# Fitting a helical minibinder to a Thoeris anti-defense 2-like protein

The starting design is a 92-residue minibinder that rests three helices against its target, a Thoeris anti-defense 2-like domain-containing protein.

Target sequence: MNFGDALAYLKDGKRVARVGWNGKGMFLFLVPGSTFKVNRAPLLGIYPEGTEINYHAHIDMKTAQDTVVPWLASQTDVLAEDWEQVV

Starting design: SRVVAMAEKMLKDSVASAYETLVYNAKEGASLQQIKAALLQFAMWLQKTLRKFYDANGVTDKDDDKQISRIAAEEYKDLRRKVIEAWEEINS

Modelled complex:
């Protein structure tokens, strides 16, 4: 499926990956937005303490190393057509 | 402290994964401005992730908090430096 279809799956609370990733157990998932006040490093070194951050909804990636990081979409990934649901 | 060692491992693992992801995007043509914005997003992500870590592990000791905070600041500073250097090398 294309990324438009993958995004609909993500918005429905489903996990998606590119076909080439799944030999490595990687997937994407949607994280709802939140608000919080700056109170710890490293963000405390960037903004004053108590600054209110509106951390919008975003997509996280479960990596091949079994970590979770925010996903930065590339042109290649967005234009890919080998997206699939991960069950 | 055991909880400080656990936080250090989590931070180092997350930073290593973020490095790989950001370098991949640099190779895919991300601008320096896009890379810096992604680094800032990672800093926001770290505050939420550390909050979850503190809650899950009952981190209340002030010395542990200071040590974890120092490690987080150091790991982020190193990540930022390495990613920007990699971007510059790719775009030189």
């Amino acid at each position: 499926m294309n990324f438009g279809d993958a995004l609909a799956y993500l918005k429905d609370g489903k996990r998606v990956a590119r076909v080439g990733w799944n030999g490595k157990g990687m997937f994407l998932f949607l994280v709802p937005g939140s608000t919080f006040k700056v109170n710890r490093a490293p963000l405390l070194g960037i903004y004053p303490e108590g600054t209110e951050i509106n951390y919008h909804a975003h997509i996280d990636m479960k990596t091949a190393q079994d970590t979770v990081v925010p996903w930065l979409a590339s042109q290649t990934d967005v234009l890919a057509e080998d997206w699939e649901q991960v069950v | 402290s055991r909880v400080v060692a656990m936080a250090e491992k989590m931070l180092k693992d997350s930073v290593a994964s973020a490095y790989e992801t950001l370098v991949y995007n640099a190779k895919e043509g991300a601008s320096l401005q896009q890379i810096k914005a992604a680094l800032l997003q990672f800093a926001m992500w770290l505050q939420k992730t550390l909050r979850k870590f503190y809650d899950a592990n009952g981190v209340t000791d002030k010395d542990d908090d200071k040590q974890i905070s120092r490690i987080a600041a150091e790991e982020y500073k190193d990540l930022r430096r390495k990613v920007i250097e990699a971007w510059e090398e790719i775009n030189s």

Binder helix 2 supplies most of the interface, meeting the target's strands, its loop around R40 and its short helix bearing P42, L43 and I46. Helix 1 follows the target from T67 to T76, and helix 3 reaches the short helix. All structures here are predicted, and effects on binding are judged by computation on those models, not by experiment.

Edits always refer to the binder, and target residues are marked as such. Each variant is built on and compared with the current lead, initially the starting design.

## The target's strands and short helix

Q: Binder Q41, on helix 2, only grazes target Y55, H58 and P70. What does Q41T do?

A: It ranks lower and is dropped. No reliable complex emerges, and such light contacts do not explain why. Threonine's short, branched side chain may suit the helix less well.

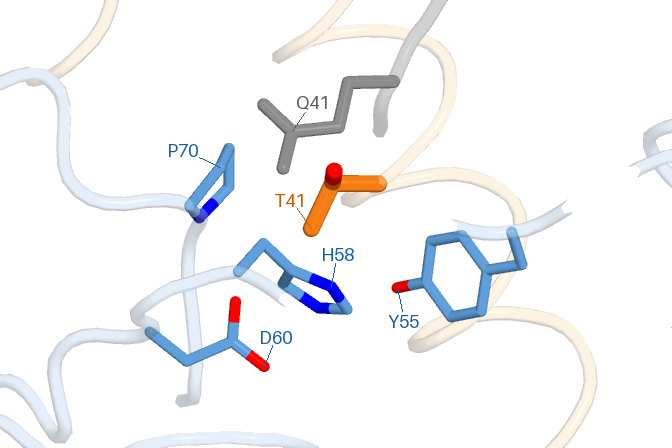
Q41T near target Y55, H58, D60 and P70, with the old side chain gray, the new one orange and target residues blue. Each close-up shows one of several predicted models, with close polar atoms joined by dashes; the description keeps to bonds found in a majority of the models.

Q: Binder Y76, on helix 3, lies against target P42 and I46. How does Y76E fare?

A: Predicted binding is reduced, so Y76 stays. The binder's placement becomes uncertain, probably because a charged glutamate covers this nonpolar patch less well than an aromatic ring.

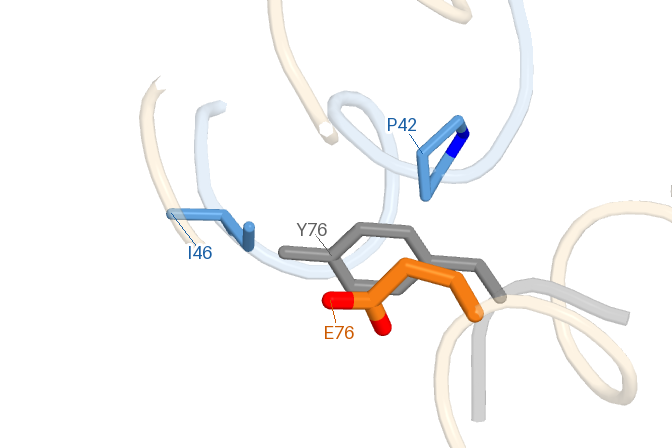
Y76E beside target P42 and I46.

Q: Binder S17 hydrogen-bonds to target T67, and binder A43 touches target L43. What follows from S17N with A43W?

A: The calculation disfavors the pair, and neither edit is kept. There is no dependable pose to inspect. Tryptophan may be too bulky for alanine's space, though its effect is not isolated.

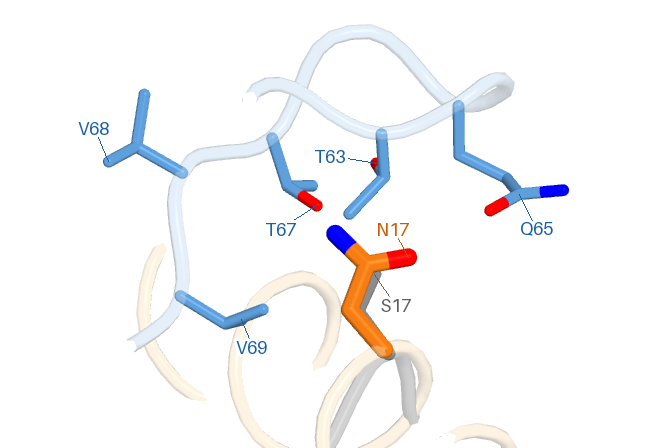
S17N, laid onto the earlier design's pose, near target T63, Q65 and T67.

Q: Binder M44 contacts target L43, I53 and Y55, while binder K48 hydrogen-bonds to target S34 and lies along target F36 and Y55. What about M44I with K48L?

A: The variant ranks higher and becomes the current lead. Binder I44 meets target F36, L43 and Y55, and binder L48 rests on target F36. Hydrogen bonds to target S34, D60 and L72 disappear, while binder Q47 gains one to the target R40 backbone. Removing a charge from an aromatic patch plausibly helps, but either edit could be responsible.

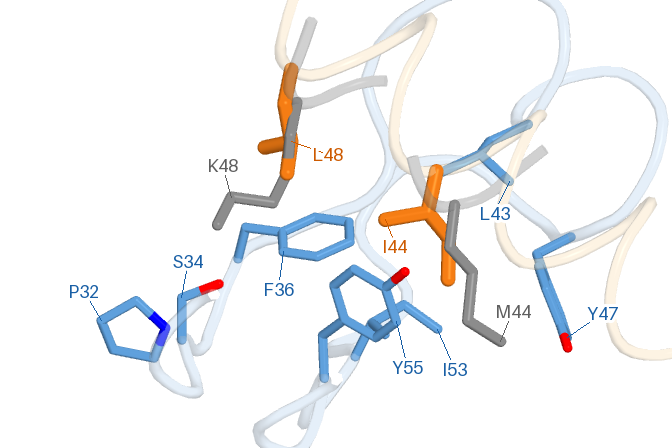
M44I and K48L among target S34, F36, L43, I53 and Y55.

Q: On helix 1, T21 touches target V69 and N25 touches target L72. How do T21M and N25L compare?

A: The modelled interaction gets weaker, and both are discarded. Binder M21 spreads over target M61, V69, W71 and L72, and binder L25 meets target L72 and S74. The added packing does not explain the result; losing asparagine's ability to hydrogen-bond may matter more.

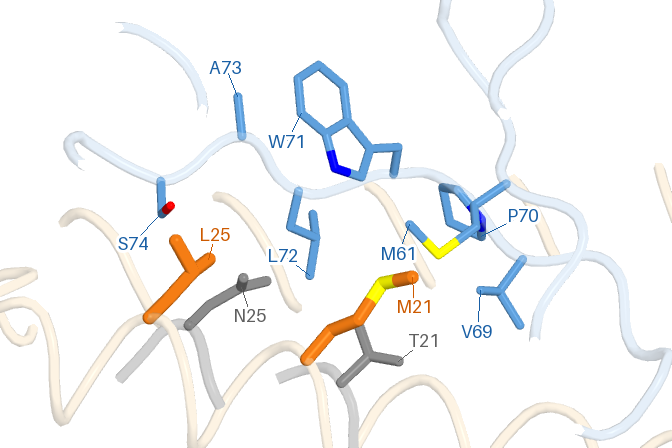
T21M and N25L near target M61, V69, W71, L72 and S74.

## Around the target's R40 loop

Q: Binder Q47 lies against target F36, R40 and L43 and hydrogen-bonds to the target backbone at K37, N39 and R40. Binder L50 skims target R40 and A41. What do Q47I and L50K do?

A: Predicted binding is sharply reduced, so the current lead stands. The model cannot place the binder reliably. Isoleucine's side chain cannot hydrogen-bond, and lysine may repel target R40, so either could contribute.

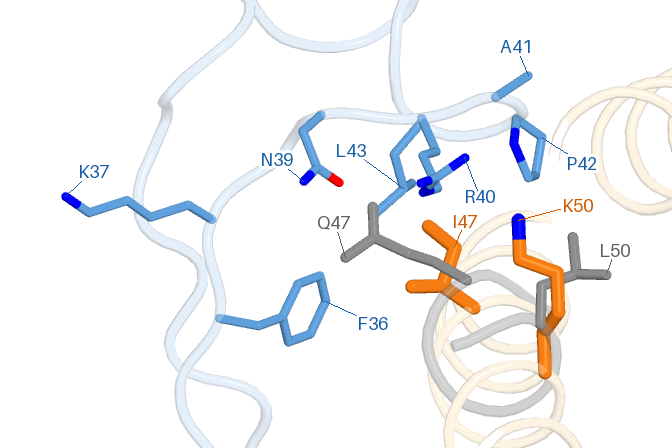
Q47I and L50K beside target F36, K37, N39, R40 and A41.

Q: Binder Q47 holds that same backbone, while binder R51 has only slight contact with target R40. What happens with Q47R and R51D?

A: The rank is about the same, and neither is adopted. Binder R47 keeps the packing and hydrogen-bonds to target N39 and the target K37 backbone. Binder D51 forms a salt bridge with target R40, perhaps offsetting the lost backbone bonds.

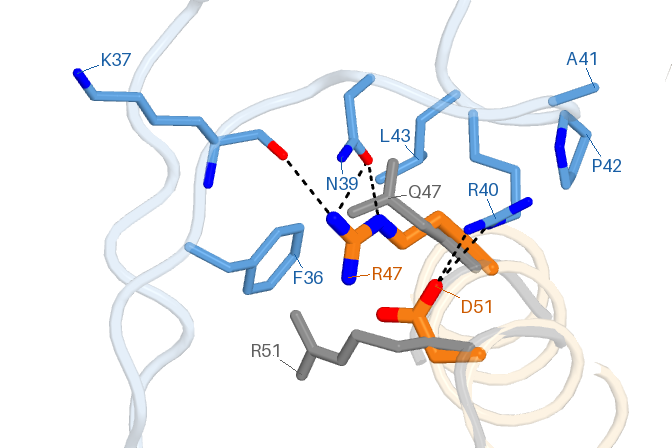
Q47R and R51D near target F36, K37, N39 and R40.

Q: Binder I44 sits against target F36, L43 and Y55, and binder L46 covers target P42. How do I44L and L46K fare?

A: They rank far lower and are set aside, with no trustworthy complex predicted. The edit at 44 is conservative, so the likelier cause is lysine's charge against the nonpolar proline ring.

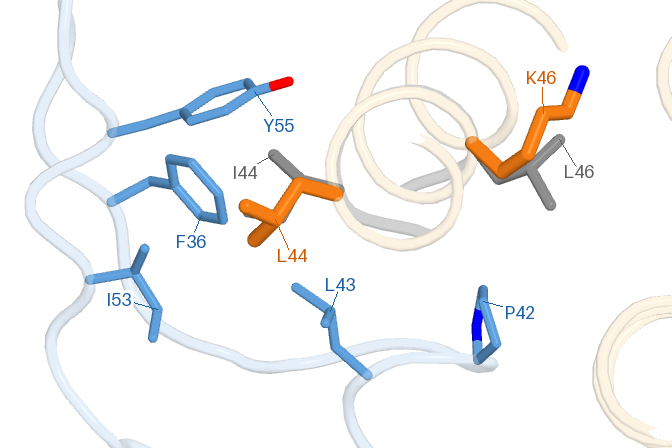
I44L and L46K among target F36, P42, L43 and Y55.

## The target's V68 to L72 stretch and neighboring patches

Q: Binder T21 rests on target V69. What does T21L do alone?

A: Predicted binding is greatly improved, making this the current lead. Binder L21 reaches target W71. Binder N25 regains its hydrogen bond to the target L72 backbone, binder Q41 bonds to target Y55, and binder W45 returns to target P70. Leucine's longer reach and preference for helices may help seat the whole interface.

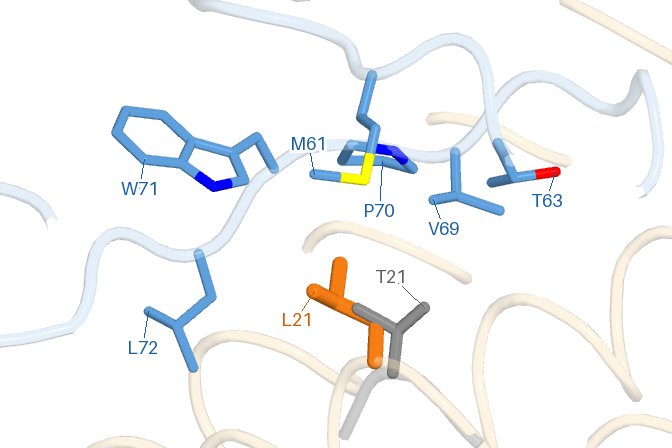
T21L near target M61, V69, W71 and L72.

Q: Binder S17 hydrogen-bonds to target T67, and binder W45 lies over target V68 and P70. What about S17N with W45M?

A: The modelled interaction gets much weaker, so neither stays. Binder N17 keeps the bond, while binder M45 touches target V68 and V69 but misses target P70. Helix 1 loses its packing on target W71 and its bond to target L72. Removing the ring may unsettle the fit, although S17N could contribute.

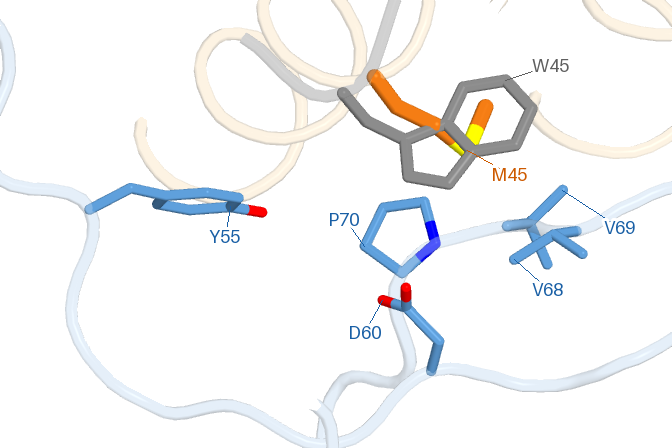
W45M beside target V68, V69 and P70.

Q: Binder L21 contacts target W71, and binder I44 contacts target F36, L43, I53 and Y55. What follows from L21R with I44L?

A: Predicted binding is essentially unchanged, and the current lead is retained. Binder L44 keeps the same partners, while binder R21 shifts to target M61. Arginine's long carbon stem may stand in for leucine. Tolerance of I44L here also points to L46K in the earlier loss.

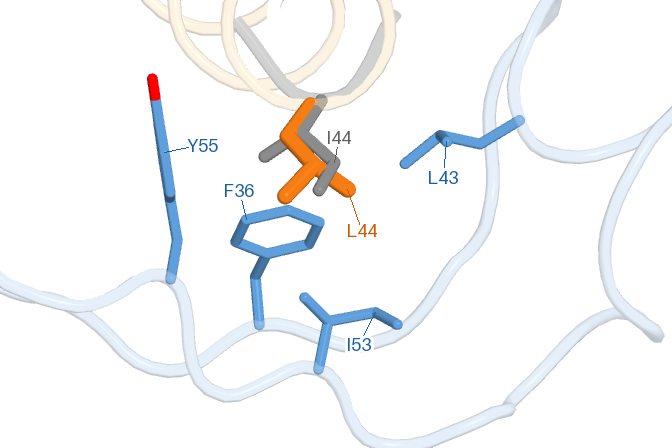
I44L among target F36, L43, I53 and Y55.

Q: Binder E28 touches target S74 and hydrogen-bonds to target T76. Binder L40 meets target I46 and Y47, binder A43 meets target L43, and binder L48 meets target F36 and Y55. How do E28N, L40I, A43I and L48F fare together?

A: The calculation strongly disfavors them, and all are dropped. No clear binding arrangement emerges. Crowding at 43 or 48 is plausible, as is lost reach at 28, but the causes cannot be separated.

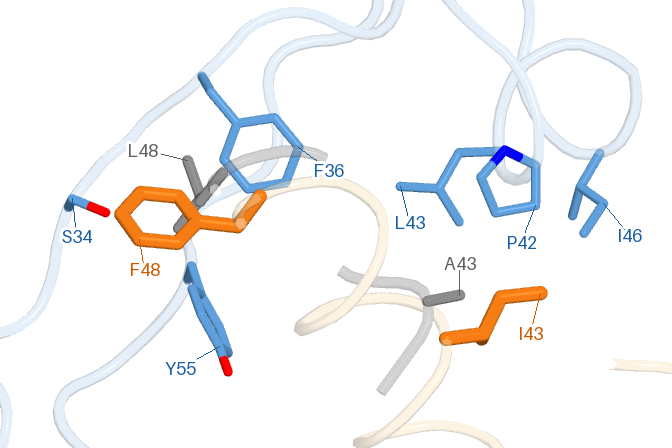
L48F and A43I near target F36, L43, I46 and Y55.

Q: Binder L22 brushes target L72, and binder L40 leans on target I46 and Y47. What do L22V and L40M do?

A: This variant ranks far lower, so both leucines remain. Binder V22 has no consistent target partner, and binder M40 keeps target I46 but loses target Y47. Contacts gained with target L72 and S74 apparently do not compensate. Leucine's shape may matter at either site, perhaps also for the binder's own fold.

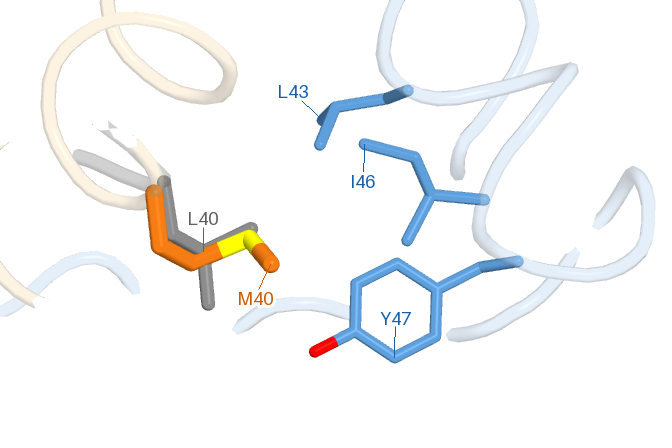
L40M beside target L43, I46 and Y47.

## The middle of helix 2 and its helix 1 neighbors

Q: Binder W45 covers target V68 and P70, and binder L48 covers target F36 and Y55. What happens with W45H and L48P?

A: The modelled interaction gets stronger, and both enter the current lead. Binder H45 keeps the packing and adds a hydrogen bond to the target V68 backbone, while binder P48 touches only target F36. Proline usually strains a helix, so histidine is the likelier source of the gain, though it is not tested alone.

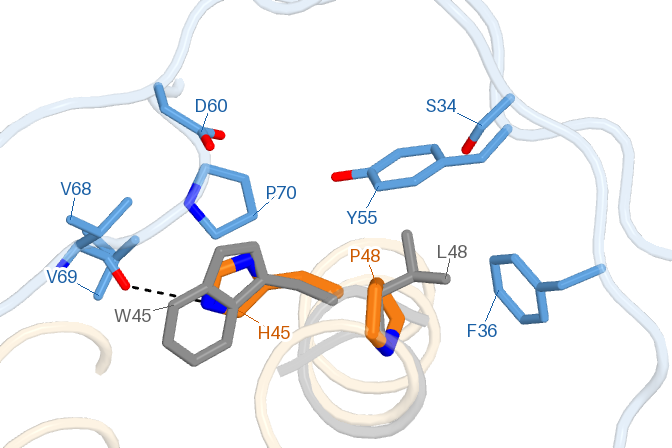
W45H and L48P near target F36, Y55, V68 and P70.

Q: Binder A18 scarcely reaches target V69. Binder Q47 contacts target F36, V38 and R40 and hydrogen-bonds to target K37 and N39. How do A18H and Q47E compare?

A: The calculation has no clear preference, so the current lead stays. Binder H18 settles on target V69. Binder E47 bonds to the loop backbone and forms a salt bridge with target R40, which loses its contact with binder Y54. The gains and losses may cancel.

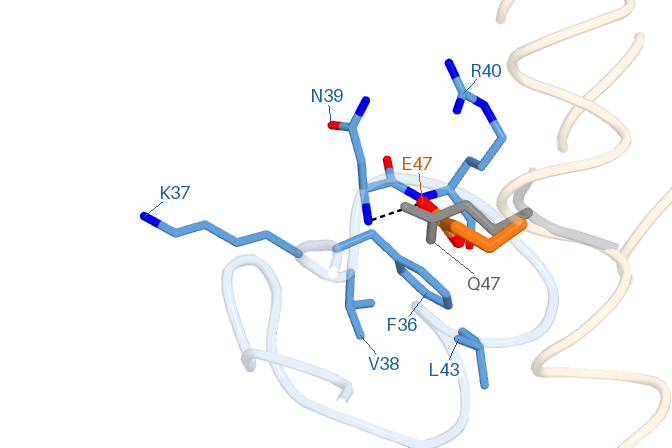
Q47E beside target F36, K37, V38, N39 and R40.

Q: Binder S14 grazes target T67 and V69, and binder A18 grazes the latter. Binder I44 meets target F36, L43 and Y55, and binder P48 meets target F36. What about S14L, A18M, I44M and P48L?

A: Predicted binding is improved, and all are carried forward. Binder L14 lies on target T67, and binder M18 on target V69 and P70. Binder M44 adds target I53, and binder L48 regains target Y55. Broader nonpolar coverage and relief from proline may both help, with no single edit isolated.

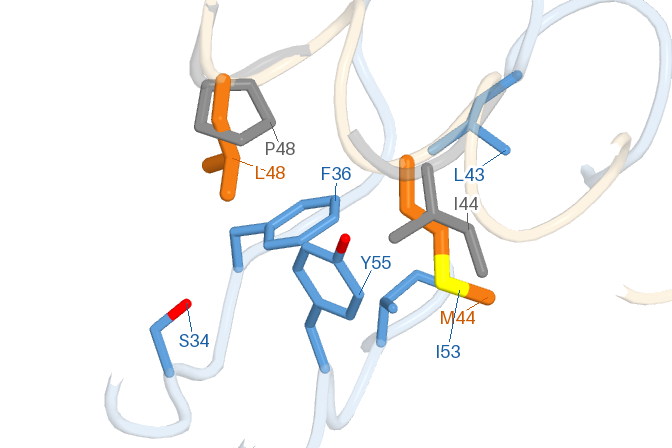
I44M and P48L among target F36, L43, I53 and Y55.

## Polar contacts around the nonpolar patches

Q: Binder L21 touches target W71. Binder Q41 hydrogen-bonds to target Y55 and lies against it and target P70. What do L21Y and Q41S do?

A: The pair is strongly disfavored by the calculation and is not kept. Binder Y21 contacts target M61, W71 and L72 and bonds to the target L72 backbone, while binder N25 loses its backbone bonds. Binder S41 retains only target P70. Tyrosine may displace binder N25, and serine is probably too short to reach target Y55.

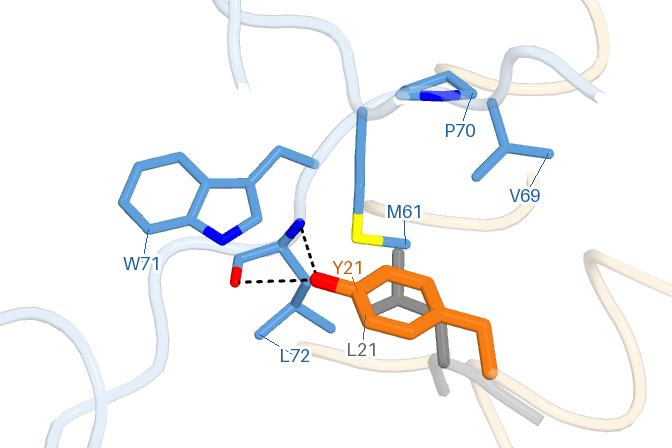
L21Y near target M61, W71 and L72.

Q: Binder E28 rests on target S74 and hydrogen-bonds to target T76. How does E28Q fare?

A: It ranks about level, and E28 stays. Glutamine makes the same contacts, suggesting that length and hydrogen bonding matter more here than charge.

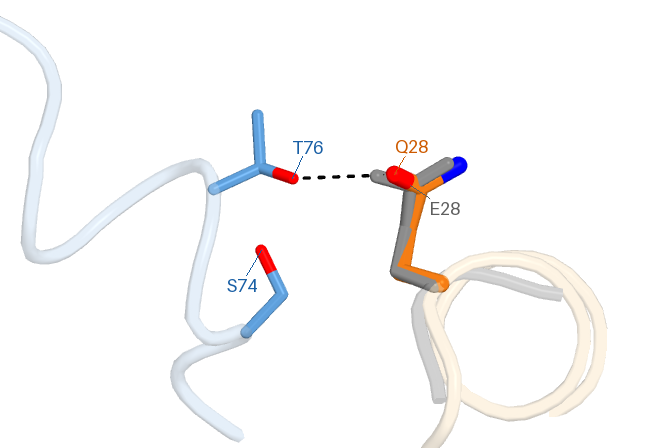
E28Q beside target S74 and T76.

Q: Binder L48 lies against target F36 and Y55, while binder R51 just reaches target R40. What follows from L48I with R51D?

A: Predicted binding is about unchanged, so neither is adopted. Binder I48 keeps the aromatic partners, and binder D51 forms a salt bridge with target R40. That attraction may do little more than repay the cost of stripping water from the charges.

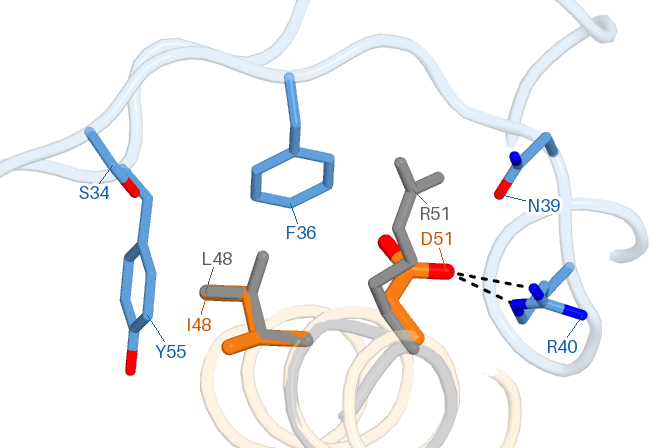
L48I and R51D near target F36, R40 and Y55.

## The whole interface

The best design overall carries S14L, A18M, T21L, W45H and K48L, with methionine back at 44. It ranks far higher than the start, and its interface is predicted with confidence.

Final design: SRVVAMAEKMLKDLVASMYELLVYNAKEGASLQQIKAALLQFAMHLQLTLRKFYDANGVTDKDDDKQISRIAAEEYKDLRRKVIEAWEEINS

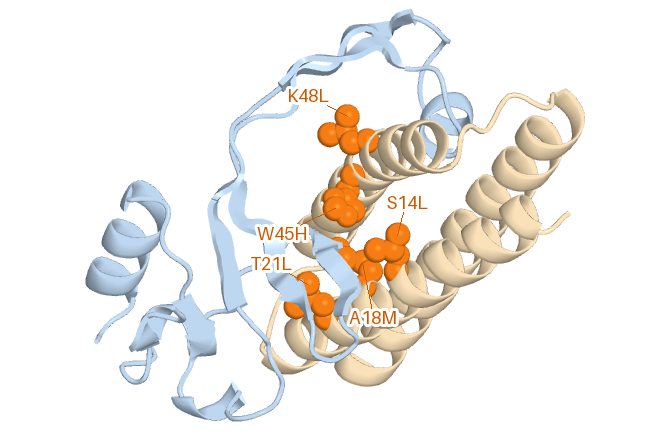
The final complex, with the target pale blue, the binder pale orange and side chains that differ from the start as orange spheres.

The predictions favor a binder that covers the target's F36, L43, I53 and Y55 patch with nonpolar side chains at 44 and 48. Methionine, isoleucine or leucine can serve at 44, and leucine or isoleucine at 48. Against the target's short helix, they favor keeping binder L40, a small A43, L46 and an aromatic Y76.

On helix 1, leucine at 21 gives the clearest predicted gain from a single edit, although arginine appears tolerated. Nonpolar residues at 14 and 18 are favored as part of a group.

The favored polar residues reach specific partners: binder N25 to the target L72 backbone, Q41 to target Y55, H45 to the target V68 backbone, and glutamate or glutamine at 28 to target T76. Position 47 suits a long polar side chain that can bond to the backbone around target R40.

The calculations argue against charges facing target P42 and I46 and against shorter residues at 41. Less certainly, since those edits come in combinations, they disfavor bulk at 43 and nonpolar residues at 25 or 47. An extra contact or salt bridge does not by itself promise better predicted binding.